The target is the Fe2OG dioxygenase domain of the PKHD-type hydroxylase BP3529 from Bordetella pertussis.

Target sequence: KIFPPLFNRYEGGEAFGYHVDNALRPVPGTAERVRTDLSATLFFSEPDSYDGGELVVDDTYGPRTVKLPAGHMVLYPGTSLHKVTPVTRGARISAFFWLQS

Starting minibinder: GEQELYDEAEQLVRDSGRDLVVLASSPETRRRLRRVLRFAEAAVRRQREARGGAPPPGGVERIRLTDDEQEEIMRIIADALADVVRRERRRRAQ

In silico complex, binder last:
Amino acid sequence: KIFPPLFNRYEGGEAFGYHVDNALRPVPGTAERVRTDLSATLFFSEPDSYDGGELVVDDTYGPRTVKLPAGHMVLYPGTSLHKVTPVTRGARISAFFWLQS
Amino acid sequence: GEQELYDEAEQLVRDSGRDLVVLASSPETRRRLRRVLRFAEAAVRRQREARGGAPPPGGVERIRLTDDEQEEIMRIIADALADVVRRERRRRAQ
Repeated sequence: KIFPPLFNRYEGGEAFGYHVDNALRPVPGTAERVRTDLSATLFFSEPDSYDGGELVVDDTYGPRTVKLPAGHMVLYPGTSLHKVTPVTRGARISAFFWLQS
Repeated sequence: GEQELYDEAEQLVRDSGRDLVVLASSPETRRRLRRVLRFAEAAVRRQREARGGAPPPGGVERIRLTDDEQEEIMRIIADALADVVRRERRRRAQ
């Protein structure tokens, strides 16, 4: 299942600090936990059209920086620590979503 | 079906060794994305006009698409994911 994506536009110094998405959530009214999910980002803006706006995914091997051509997508574990660096020129449009079984 | 696709995508991420899987879209998918981008820009204009030009609450514009626009982006995402799973399956079978 694909959860409805968050479709965001960053500009003017906007950023999102390091965080982990709500990948582990209780199911209301049960003791059930949410399964391991995939996080995904689909890039809509061309990388040369904005400055900054890098997705940084941090894992045991250190951070990985992702800034892809429009139409490209990156998948990573939903439990990953990640951030979006400040967009200091232009605008970054992307869709962020989760895949769950 | 759709469930098998998601299971395969999760397996690809686990098997990657680096926890990141980068997927390039097909030319058709890129064309559809350009259309969605126009929808997104129009939506941002509408949202800003509704606020009288004021910046978005919380600082990042959350683009609110119509139901039809949202459905289109969901189809694009599903198609792109299916393409990548198929390509990676072929690569690993060689």

Every structure and effect described here is a prediction, and none comes from a measurement.

We begin with L23Y, which is computed to be neutral, so the starting design remains our template, the best design so far. On the binder's strand, L23 makes a backbone hydrogen bond with target M73 and rests against target L75. The bulkier tyrosine loses both contacts and only grazes target G71 and H72. Binder Q3 gains a hydrogen bond to the backbone of target K1, which may compensate.

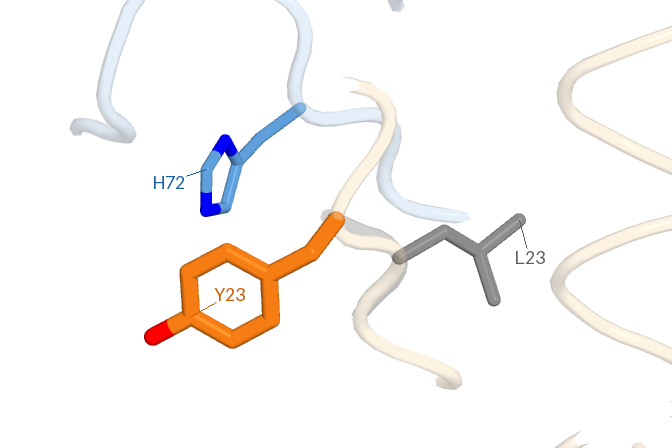
L23Y near target H72, with the old binder laid onto the new pose, the old side chain gray, the new one orange and the target blue. Dashes in these pictures mark polar contacts in a single prediction; the text counts only contacts that most of the models share.

Round two, Q3R+Y6L+D19F, also comes out level with the template. In the first helix, R3 finds no lasting partner, while L6 keeps target K1 and L99 and trades I2 for S101. In the following loop, F19 covers target V57, R64, V66, V74 and Y76, but binder L20 gives up much of that patch. One hydrophobic side chain seems to stand in for another.

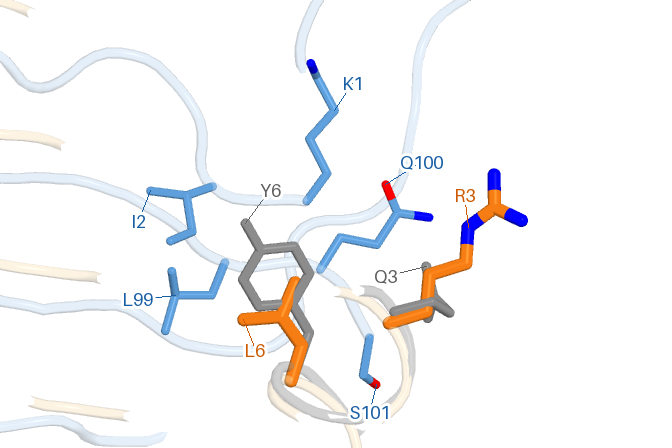
Y6L and Q3R with target K1, I2, L99, Q100 and S101.

Round three tries L23I, and the calculation is indifferent. Isoleucine preserves the backbone bond to target M73 and lies against both M73 and L75, as suits a conservative exchange on a hydrophobic surface. The template keeps its leucine.

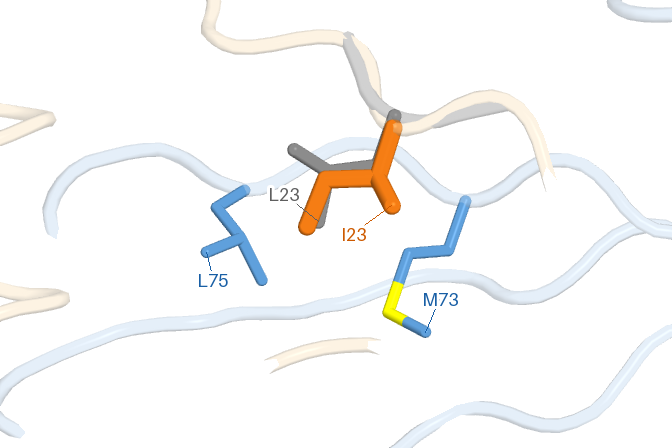
L23I beside target M73 and L75.

In round four, I63T is expected neither to help nor to hurt. From a binder loop, I63 pairs its backbone with target F7 and leans on F7 and R9, whereas the small, polar threonine merely brushes F7. Elsewhere, binder D19 gains hydrogen bonds to target T60, perhaps offsetting the loss.

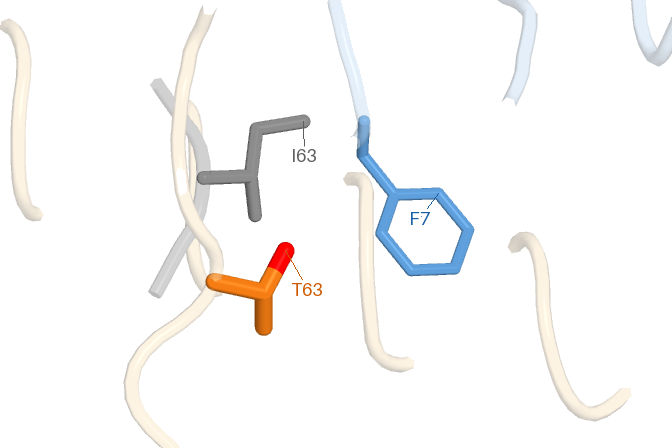
I63T beside target F7, with the old binder laid onto the new pose.

Round five takes D19F alone, with no predicted change. It removes a negative charge near target D59 and sets a ring against target V57, R64, V66 and V74. That sounds attractive, but binder L20 again lets go of V57 and R64, so the ring probably covers surface that was largely covered already.

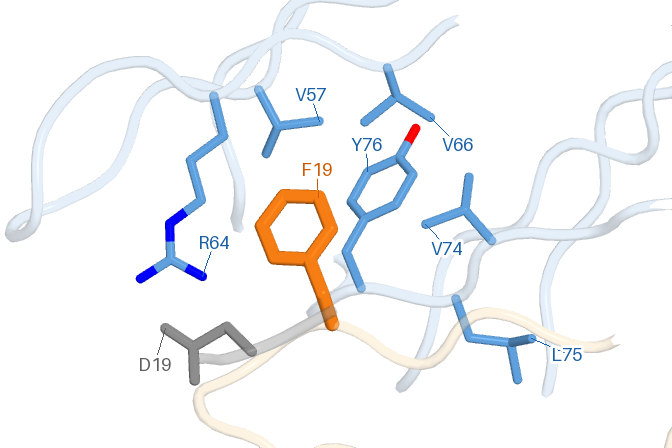
D19F with target V57, R64, V66, V74, L75 and Y76, the old binder laid onto the new pose.

I63M, in round six, is computed to be neutral. Methionine retains the backbone bond and side-chain contact with target F7, and touches target N8 in place of R9. A flexible hydrophobic residue apparently serves about as well as a branched one.

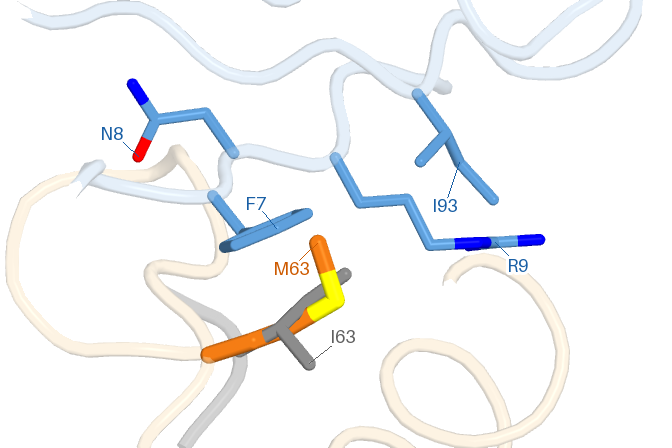
I63M among target F7, N8, R9 and I93.

Round seven, Y6F, leaves the prediction about where it was. Without its hydroxyl, the ring stays on target L99 but exchanges K1 and I2 for D37, L38, Q100 and S101. The new neighbors bring no advantage, and our template is still the starting design.

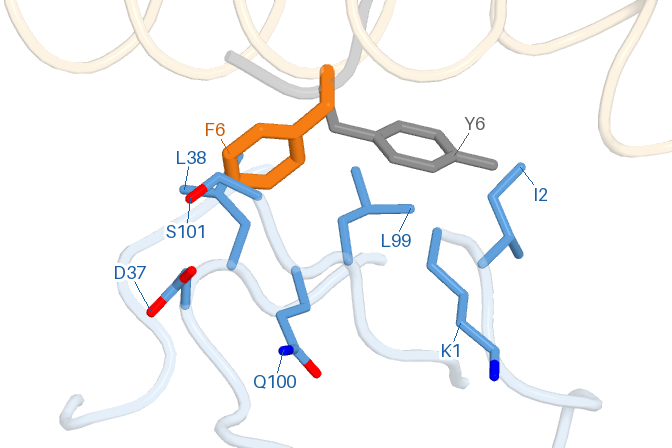
Y6F with target K1, I2, D37, L38, L99, Q100 and S101.

Round eight, Q3Y+M74H+A78V, is favored by the calculation and becomes the template. Y3 has no stable contact with the target. In the third helix, H74 touches target I2 as methionine did, and V78 now settles against I2, which alanine hardly reached. Binder D19 also gains a hydrogen bond to the backbone of target T60. Better hydrophobic cover for I2 is a plausible reason, but we cannot credit any one mutation.

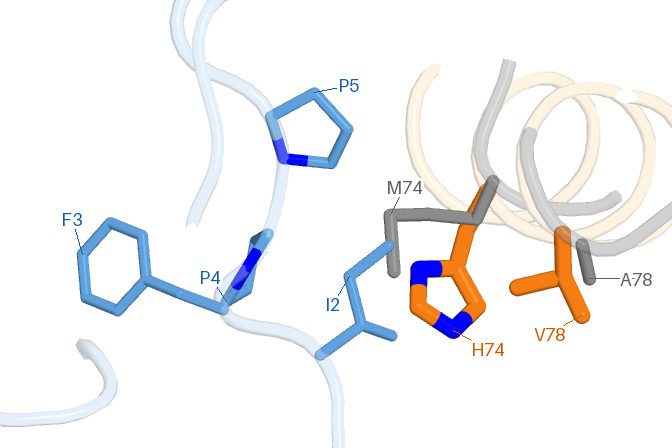
M74H and A78V beside target I2, F3, P4 and P5.

Round nine, L20A+R30L+V84K, is computed to be unfavorable and is dropped. Binder L20 spans target V57, R64, V66, V74 and Y76, while alanine holds only R64. In the second helix, R30L gives up a salt bridge to target E46 and a hydrogen bond to the backbone of target A70, leaving simple contact with A70. In the third, K84 stays on target M73 and adds a hydrogen bond to the backbone of G71. Either the uncovered patch or the lost salt bridge could account for the cost.

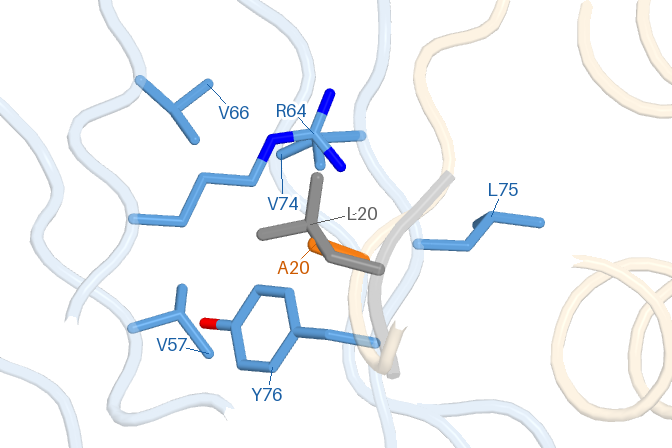
L20A with target V57, R64, V66, V74, L75 and Y76.

In round ten, L23V+V44A+L65E is expected to hurt, so the template stands. V23 keeps its backbone bond to target M73 but no longer reaches L75. A44, in the second helix, nearly loses target R9, and E65 puts a charge in the loop where leucine lay against target F7. Packing thins at each site, and we cannot say which matters most.

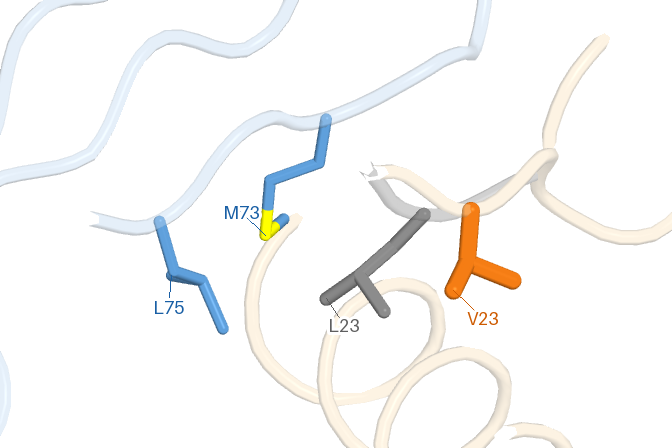
L23V beside target M73 and L75.

Round eleven, V84A, is computed to be favorable, and we carry it forward. Valine sits against target M73, which alanine scarcely touches, while elsewhere binder I63 picks up target N8. A smaller residue may let the binder seat more comfortably, although the contacts alone do not explain the gain.

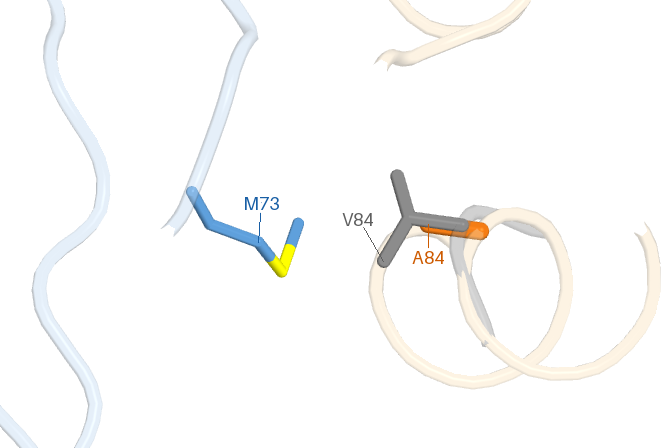
V84A beside target M73.

Round twelve, I73A, is expected to help and joins the template too. This third-helix position all but releases target F7. Meanwhile binder I63 gains target R9 and I93, and binder L81 moves from target I2 to L75. We might infer that removing bulk here allows other side chains to fit better.

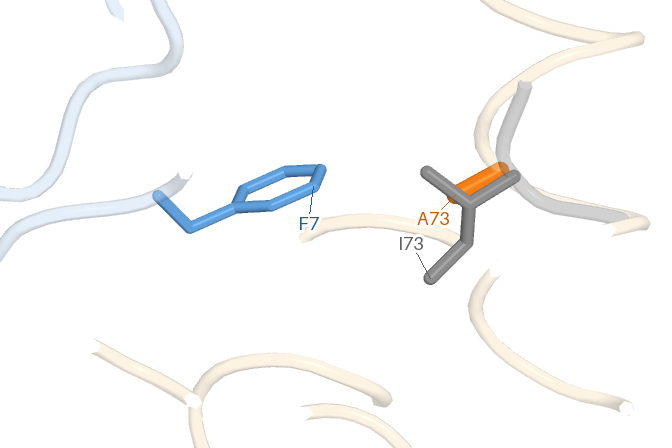
I73A beside target F7.

Y6L, in round thirteen, makes no appreciable computed difference. In this template, tyrosine lies against target D37, L38, L99, Q100 and S101. Leucine takes K1, I2 and L99, and binder E10 gains a hydrogen bond to target S101. Every residue tried at position 6 reaches L99, which may explain the tolerance. We keep tyrosine.

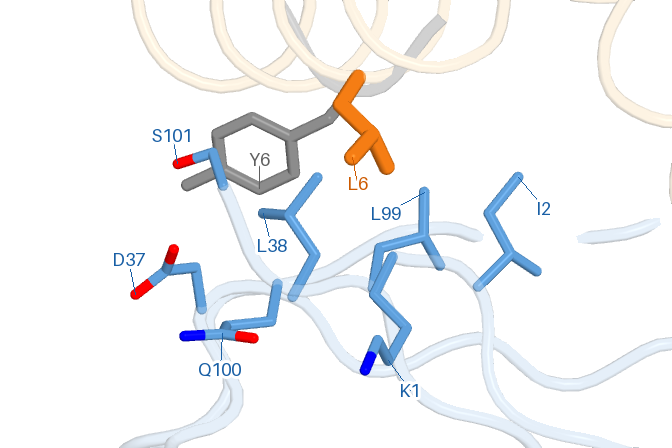
Y6L with target K1, I2, D37, L38, L99, Q100 and S101.

Round fourteen, R62L, is neither favored nor disfavored, and is set aside. This loop arginine only skims target F7 and N8, and leucine is just as marginal near target L6 and F7. Elsewhere, binder R18 forms a salt bridge with target D59, while binder V13 and L81 slip off target L75.

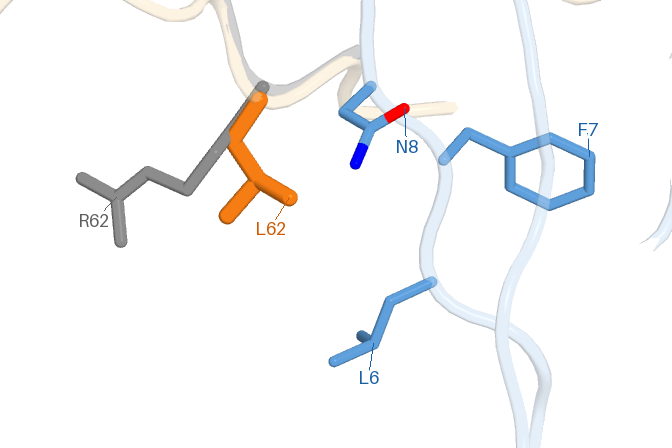
R62L near target L6, F7 and N8.

Round fifteen, Y6F+R18I+D19H, is disfavored by the calculation and is not kept. F6 has the same partners as tyrosine, but the loop before the strand rearranges. Binder I18 takes target V57 and R64, and binder L20 leaves those and V74 for L68. The backbone of H19 now pairs with target L75, and that of binder V21 with target M73. This looks like a slip in strand register, a possible cause that we cannot assign to a single mutation.

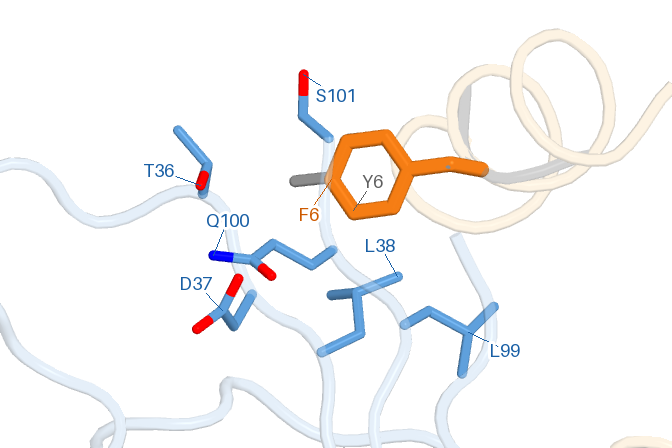
Y6F with target T36, D37, L38, L99, Q100 and S101.

Round sixteen, V21L+H74M+D83E, is computed to be neutral, leaving the template unchanged. On the strand, L21 keeps the backbone bond to target L75 and adds side-chain contact there, just as binder L23 loses it. M74 holds target P4 and P5 and adds I2, while neither acid at binder position 83 engages the target. This hints that histidine is not essential at 74, though the other mutations could mask an effect.

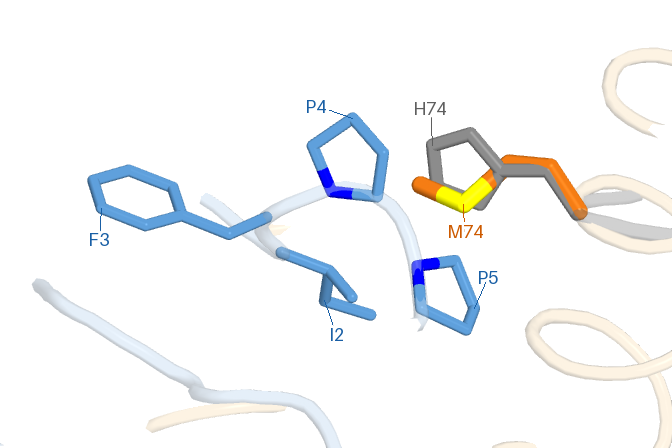
H74M beside target I2, F3, P4 and P5.

The best design is therefore the template from round twelve, carrying Q3Y+I73A+M74H+A78V+V84A. It is computed to be far more favorable than the start, and its interface is predicted with confidence.

Its sequence: GEYELYDEAEQLVRDSGRDLVVLASSPETRRRLRRVLRFAEAAVRRQREARGGAPPPGGVERIRLTDDEQEEAHRIIVDALADAVRRERRRRAQ

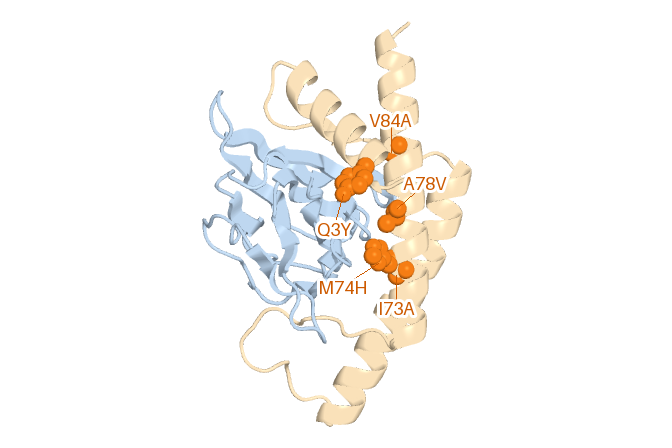
The whole final complex, with the target pale blue, the binder pale orange and the side chains that differ from the start as orange spheres.

So what does this target want? The predictions favor a binder strand paired with the target's own, binder V21 to target L75 and binder L23 to target M73, with leucine or isoleucine at 23 preserving both pairing and packing. Beside it, they favor a sizeable hydrophobic residue, here L20, over target V57, R64, V74 and Y76. Binder E61 and I63 supply further backbone pairing with target R9 and F7, although position 63 also accepts methionine or threonine.

Around these, the favored design uses mostly hydrophobic side chains: binder L33, V36 and L37 around target F44, binder L65 and I77 on target F7, binder V78 on target I2, and an aromatic residue or leucine at 6 on target L99. At binder positions 73 and 84, alanine is preferred to the branched residues it replaces.

The predictions argue against combinations that strip packing from positions 23, 44 and 65, remove L20 together with the R30 salt bridge, or shift the strand's register. And they offer no reward for a larger side chain that merely takes over its neighbor's contacts.